# A nanobody against the calponin-homology domain of gamma-parvin

This site on the calponin-homology domain of mouse gamma-parvin mixes acidic side chains, hydrophobic groups and exposed loop backbone. A binder must cover the nonpolar surface while compensating neighboring polar groups for the water they lose.

Target sequence: EELQKVLMEWINTTLLPEHIVVRSLEEDMFDGLILHHLFQKLASLKLEVEEISLTSASQRHKLGVILEAVNQNLQVEEKQAKWSVETIFNKDLLATLHLLVALAKRFQ

Starting nanobody sequence: QLQLVESGGGLVQAGGSLRLSCTASGSTGEMGWFRQGPGKEREFVAYIYIGSGTTYYADSVKGRFTISRDNAKNTLYLQMNSLKSEDTAVYYCAAQQSYEKILFVWGKGTRVTVSS

The two are predicted to dock like this:
Amino acid sequence: EELQKVLMEWINTTLLPEHIVVRSLEEDMFDGLILHHLFQKLASLKLEVEEISLTSASQRHKLGVILEAVNQNLQVEEKQAKWSVETIFNKDLLATLHLLVALAKRFQ
Amino acid sequence: QLQLVESGGGLVQAGGSLRLSCTASGSTGEMGWFRQGPGKEREFVAYIYIGSGTTYYADSVKGRFTISRDNAKNTLYLQMNSLKSEDTAVYYCAAQQSYEKILFVWGKGTRVTVSS
């Protein structure tokens, strides 16, 4: 509860220039759209992925590209990470929190 | 068979406002607005997450357009303010229908013409 509020405030402050207001961590991160903007802003880089994906396959692909870049930045191997494409896409709150905490520790 | 019916398009002077509506015949997943200008490919305009209500906009419309949804009426809205000639397009409503194979269903579109 308190962790989610702290993370949400941090994310929304970071994304203020994008006119994005996150209202649910797991529901808003699942398809990669908002995570894409968040990571690009935090890491000051650009990822070449489609902005909007209209199928579950393309959403999973986008999320996979983003998570691979995140894992490389955090120096976390995929099998050791507490998150995955599958858990994030399925809106698993715990996995989403682990991901966001890791990003906050790296960039806050 | 999810069906989407757009309405609210028309002719408006630059700087004016228009509100588009899209009524869904049944329950939807995520919904959004797209548009296709003359001689151009269809482009993304605005998107709304059904559960959280979180919104996302294309850069070209940020601050001018507002997407919203009335869950009781299964109706998606696009409030368009400070319209520019480049906003002239056929506007399409799209909604996610299938959980097994994510397919977006499209409406037939509503035309918006912005005159100078």

All structures and binding effects here are predictions, not experimental findings. Numbering is sequential along each chain and follows no antibody scheme.

At the start, binder residues Y49, S52 and T54, in the second complementarity-determining region (CDR2), surround target D28. Binder Y56 hydrogen-bonds to target H37 and E51, and binder K62 forms a salt bridge with target E18. Each candidate is made from the current lead and ranked against it.

## I102D

Binder I102, in CDR3, only grazes target L54, T55 and S56. For I102D, the model expects binding to rise, and this candidate becomes the current lead.

The aspartate hydrogen-bonds to the backbone of target S56 and A57, while binder Q96 gains a bond to the backbone of target L54. Exposed backbone amides probably suit a carboxylate better than a hydrocarbon.

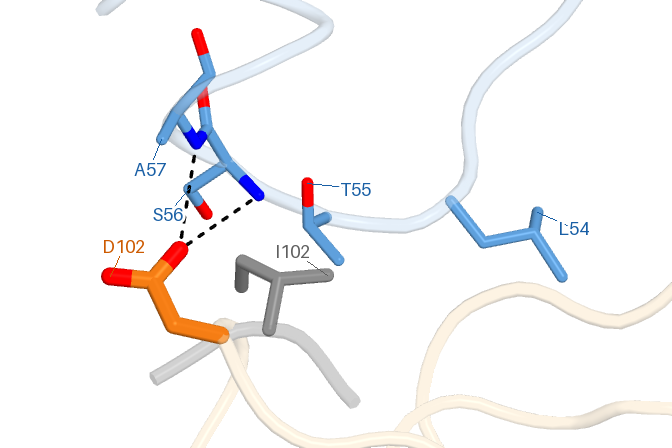
I102D beside target L54, T55, S56 and A57, with the old side chain gray, the new one orange and the target residues blue. The close-ups each come from a single predicted structure, whose polar contacts are dashed; the text goes by what most predictions agree on, which may be fewer bonds.

## Y47N/G53Q

Binder Y47, bordering CDR2, rests against target I52 and L54, while G53 brushes target R23. Y47N/G53Q shifts predicted binding unfavorably, and the current lead stays.

Asparagine keeps the contact with target I52 but loses L54, and glutamine gains nothing at R23. Lost aromatic packing or the loss of a flexible glycine could be responsible.

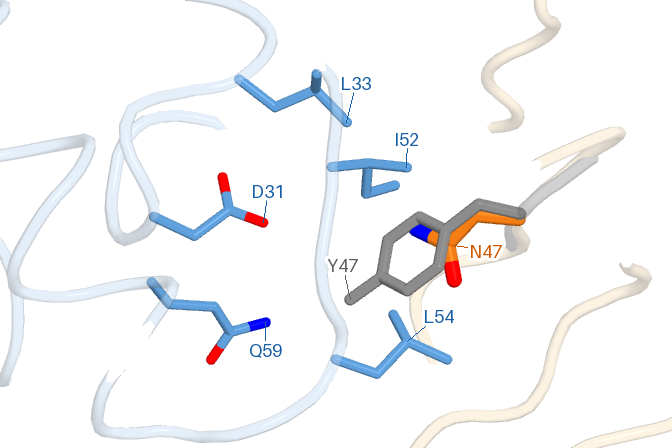
Y47N with target D31, L33, I52 and L54.

## Y49R/K101L

Binder Y49 lies against target D28, F30, D31 and I34 and hydrogen-bonds to D31. In CDR3, K101 skims target L54, T55 and S56. Once Y49R/K101L is introduced, the nanobody is predicted to bind more weakly, so neither swap is kept.

Arginine forms salt bridges with target D28 and D31 but leaves I34, and leucine finds no stable partner. Charge pairing may not repay the lost ring packing, though either swap could contribute.

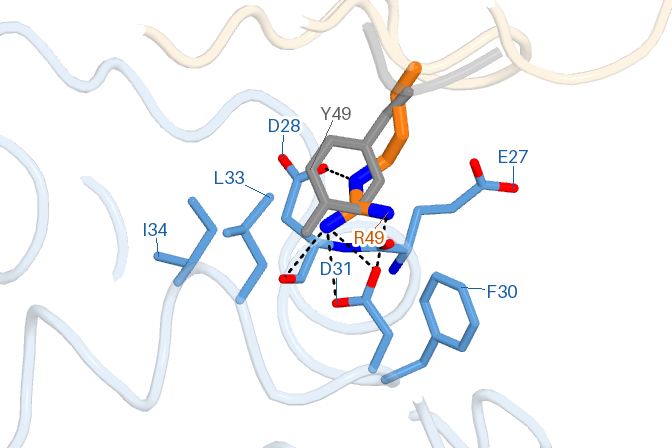
Y49R with target E27, D28, F30, D31 and I34.

## E100N

Binder E100, in CDR3, makes no lasting contact with the target. Computationally, the E100N candidate binds comparably to the current lead, which stays in place. Asparagine is equally unengaged, which probably explains why removing the charge matters little.

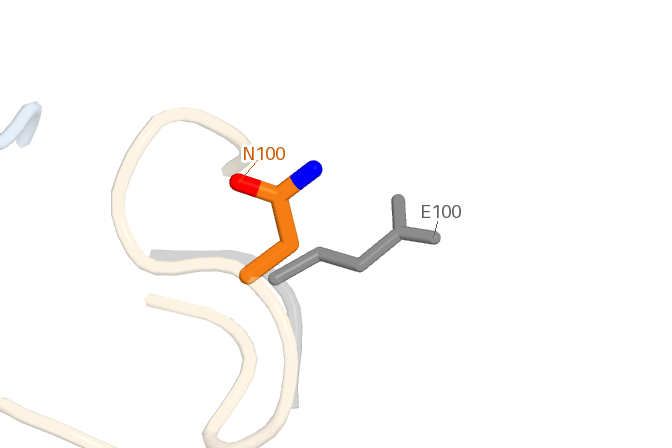
E100N, with no target residue near enough to be drawn.

## F104A

The ring of binder F104, also in CDR3, lies on target L54 and T55. For F104A, the model expects stronger binding, and the swap joins I102D in the current lead.

Alanine hardly reaches either residue, while contact with target I52 passes from binder Y47 to Y56. These contacts do not readily explain the gain.

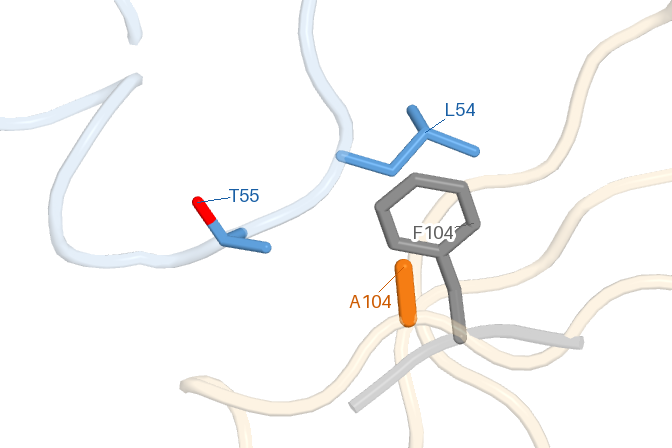
F104A with target L54 and T55.

## T54N

Binder T54 hydrogen-bonds to the backbone of target R23 and to the side chain of D28, against which it also packs. Placed in the current lead, T54N moves predicted binding unfavorably and is set aside.

Asparagine still bonds to target D28, but its backbone partner changes from R23 to V21. The longer side chain may fit the spacing here less well.

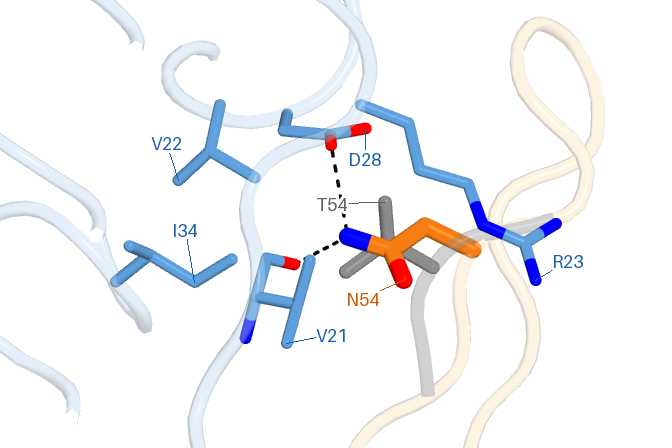
T54N with target V21, R23 and D28.

## Y47Q/T54D

Binder Y47 now hydrogen-bonds to target D31 and touches L33 and L54, while binder T54 links target R23 and D28. With Y47Q/T54D introduced, the nanobody becomes a far weaker binder in the model, and the pair is dropped.

Glutamine retains only glancing contacts. Aspartate gains a salt bridge with target R23 but sits close to the negative charge of D28. Repulsion and lost tyrosine contacts are both plausible costs.

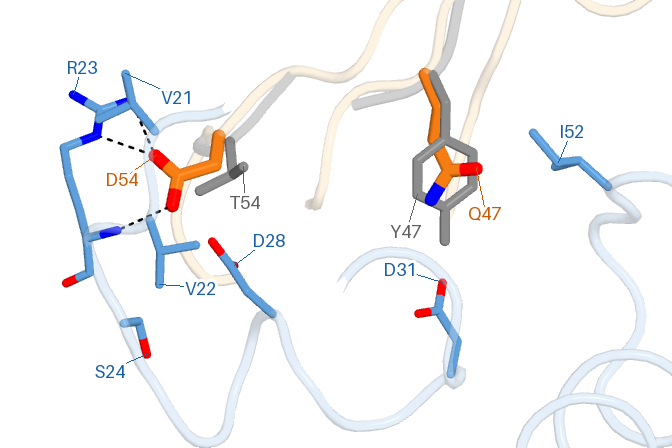
Y47Q/T54D with target V22, R23, D28, D31 and I52.

## Y49R

Besides its earlier contacts, binder Y49 now bonds to the backbone of target D28. Computationally, the candidate carrying Y49R alone binds far less favorably than the current lead and is not retained.

Salt bridges with target D28 and D31 form again, but packing against D31 and I34 disappears, and binder T54 loses its bond to the backbone of target R23. This acidic patch seems to depend on fit more than on opposite charge.

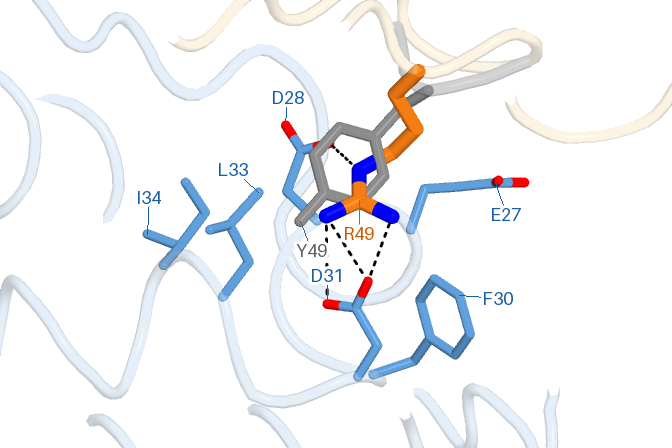
Y49R with target D28, F30, D31 and I34.

## Y49L

Binder Y49 spans target D28, F30, D31 and I34. For Y49L, the model expects binding to fall, so tyrosine stays.

Leucine touches only target D28, and the tyrosine's hydrogen bonds are gone. Hydrophobicity alone apparently cannot replace a long, flat side chain with a polar tip.

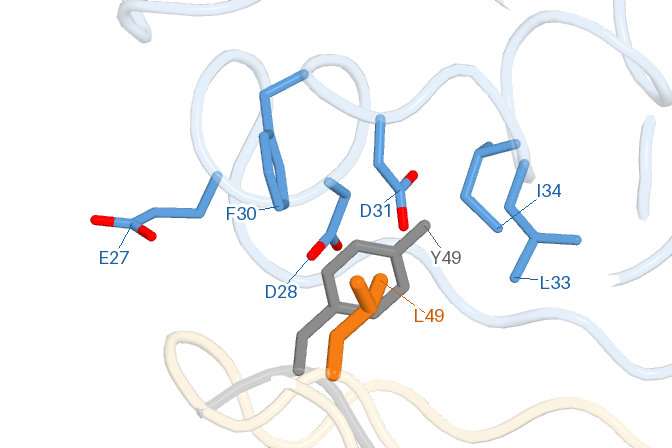
Y49L with target D28, F30, D31 and I34.

## T54S

T54S removes a methyl group from the binder threonine that links target R23 and D28. In the current lead, it shifts computed binding unfavorably and is not adopted.

Serine preserves both hydrogen bonds but no longer packs against target D28. The methyl therefore seems useful, providing contact and perhaps holding the hydroxyl in position.

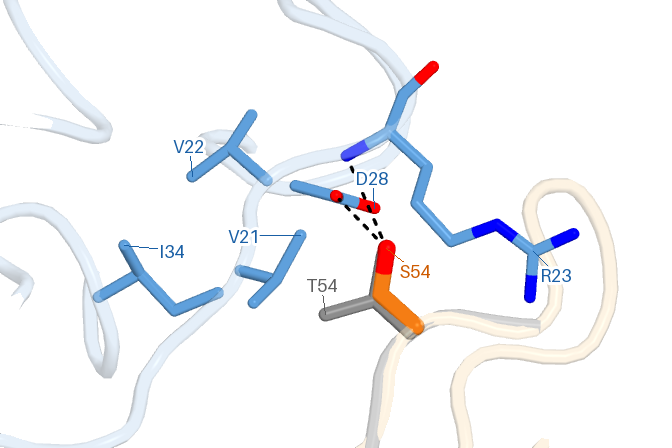
T54S with target V21, R23 and D28.

## T54F

Binder T54 offers a hydroxyl to target D28 and the R23 backbone. Once T54F is introduced, the nanobody is a weaker predicted binder, and the current lead stands.

The ring reaches target I20, V21, D28 and I34, but both hydrogen bonds vanish, and binder Y49 loses its packing against target D31 and I34. The added bulk probably disturbs that tyrosine.

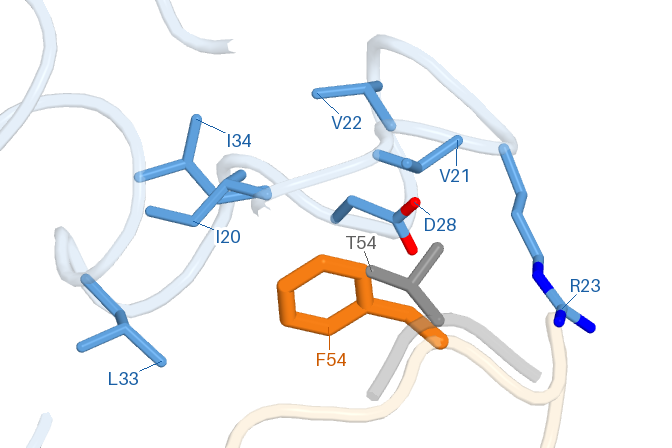
T54F with target I20, V21, D28 and I34.

## G51Y

Binder G51, in CDR2, lies just within reach of target E27. In the computation, the G51Y candidate binds much like the current lead and does not replace it. The ring settles against target E27, a contact that may be too exposed to add much.

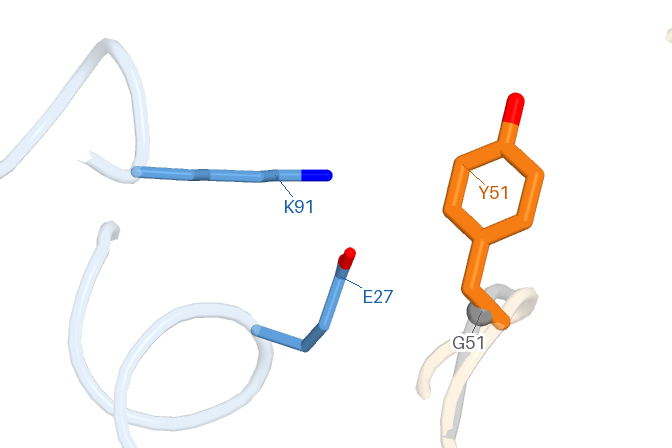
G51Y with target E27 and K91.

## Y49F/T54R

The hydroxyl-bearing binder residues Y49 and T54 together bond to target R23, D28 and D31. For Y49F/T54R, the model expects binding to fall steeply, and neither swap is carried forward.

The model cannot place this candidate reliably, so its new contacts are unknown. Losing both hydroxyls may undermine the polar network, but each swap's share is unresolved.

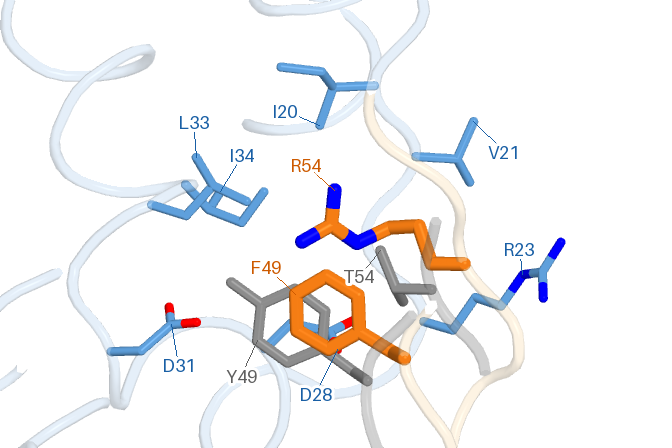
Y49F/T54R with target R23, D28, D31 and I34.

## T54R

Here binder T54, the partner of target R23 and D28, changes alone. T54R shifts predicted binding sharply for the worse, and threonine remains.

Arginine lies along target I20, V21 and D28 and bonds to the V21 backbone, without a salt bridge to D28. It is probably too long to reproduce threonine's bonds. Because this swap is so costly alone, the preceding pair says little about Y49F.

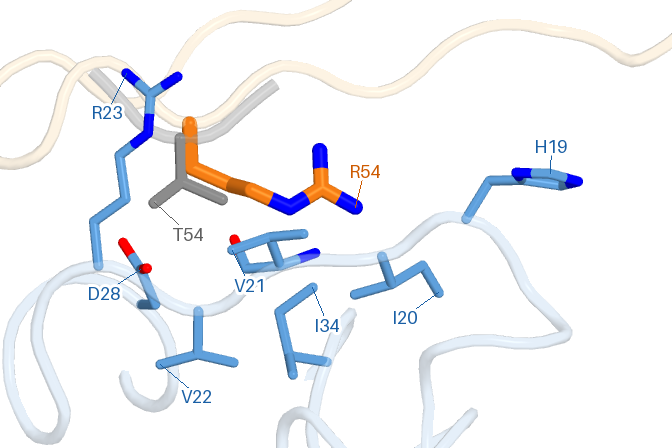
T54R with target I20, V21, R23 and D28.

## E30D

Binder E30, in CDR1, lightly touches target F30, L54, Q59 and K91. With E30D, the nanobody is predicted to bind neither more tightly nor more weakly, and the current lead is unchanged.

The shorter acid sits near the like charge of target D31 without evident cost, suggesting a peripheral position.

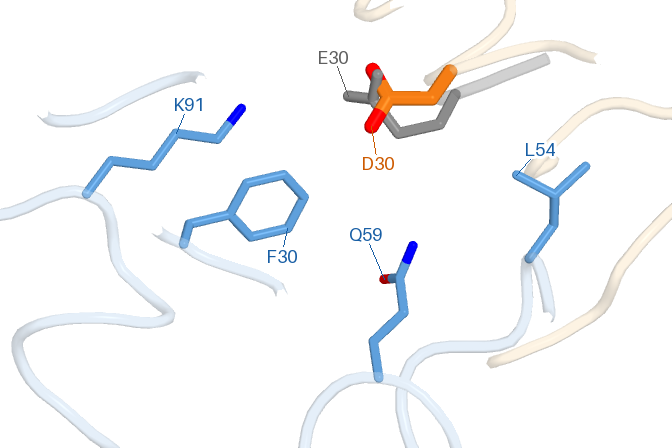
E30D with target F30, L54, Q59 and K91.

## S52N

Binder S52 hydrogen-bonds to target D28. Computationally, the S52N candidate binds far less favorably than the current lead, so serine is kept.

Asparagine also bonds to target D28, while binder Q96 loses its bond to the backbone of target L54. The contacts do not account for so large a drop, although the CDR2 turn may lack room for an amide.

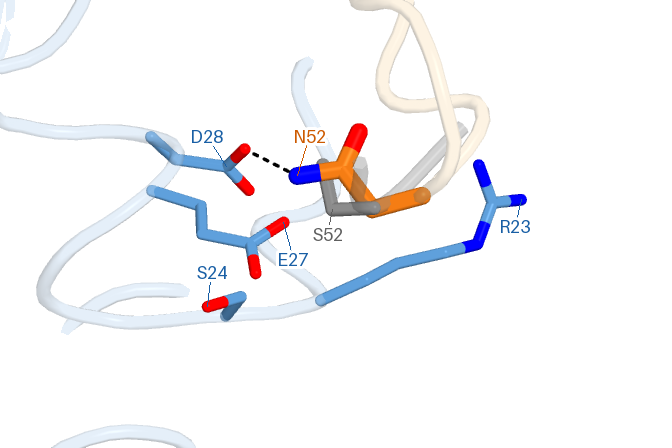
S52N with target R23, S24, E27 and D28.

## I50A/A104W

Binder I50, in CDR2, has no consistent target partner, and A104 only skims target L54 and T55. For I50A/A104W, the model expects binding to rise, and both swaps enter the current lead.

Tryptophan covers target L54 and hydrogen-bonds to its backbone, as binder Q96 loses its own bond there. Binder A50 remains unengaged, but nearby S52 gains a backbone hydrogen bond with target E27. Indole offers a donor that phenylalanine lacks, which might reconcile this result with F104A. Alternatively, I50A may let CDR2 settle better, so neither swap can take sole credit.

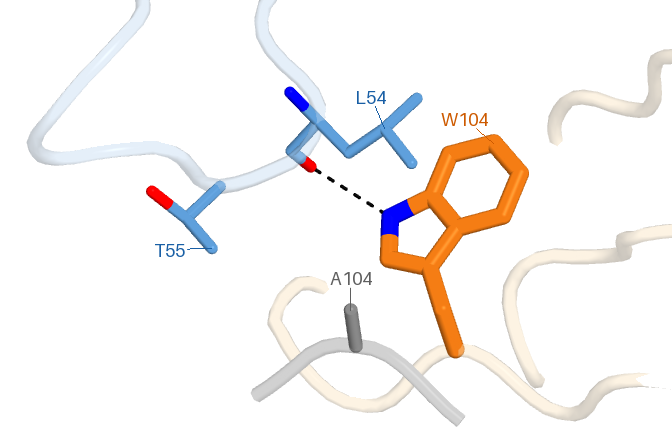
A104W with target L54 and T55.

## What this target wants from a binder

The best design carries I50A/I102D/F104W relative to the start and is predicted to bind far better, with a confidently modelled interface.

Final sequence: QLQLVESGGGLVQAGGSLRLSCTASGSTGEMGWFRQGPGKEREFVAYIYAGSGTTYYADSVKGRFTISRDNAKNTLYLQMNSLKSEDTAVYYCAAQQSYEKDLWVWGKGTRVTVSS

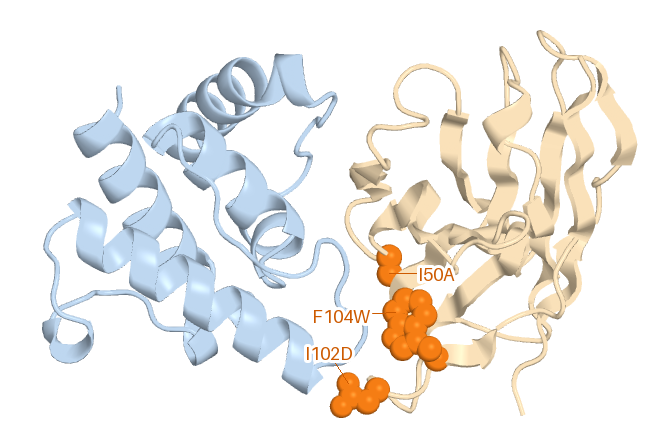
The final complex, with the target pale blue, the binder pale orange and the side chains that differ from the start as orange spheres.

The predictions favor closely fitted hydroxyl side chains around target D28 and D31: tyrosine at binder position 49, serine at 52 and threonine at 54. Binder Y47 seems worth keeping, though it is replaced only in paired swaps. Binder Y56 and K62 hold contacts with target H37, E51 and E18, but their importance is untested.

Along target L54 to S56, the predictions favor partners for the backbone: aspartate at binder position 102 and, in company with A50, tryptophan at 104. The swaps tried at binder positions 30, 51 and 100 make little predicted difference.

The model disfavors arginine at binder positions 49 and 54 despite the acidic surroundings, and it also disfavors purely hydrophobic replacements there. Even the conservative S52N and T54S lose predicted affinity while keeping their hydrogen bonds, which suggests that this site needs side-chain size and shape matched as closely as polarity.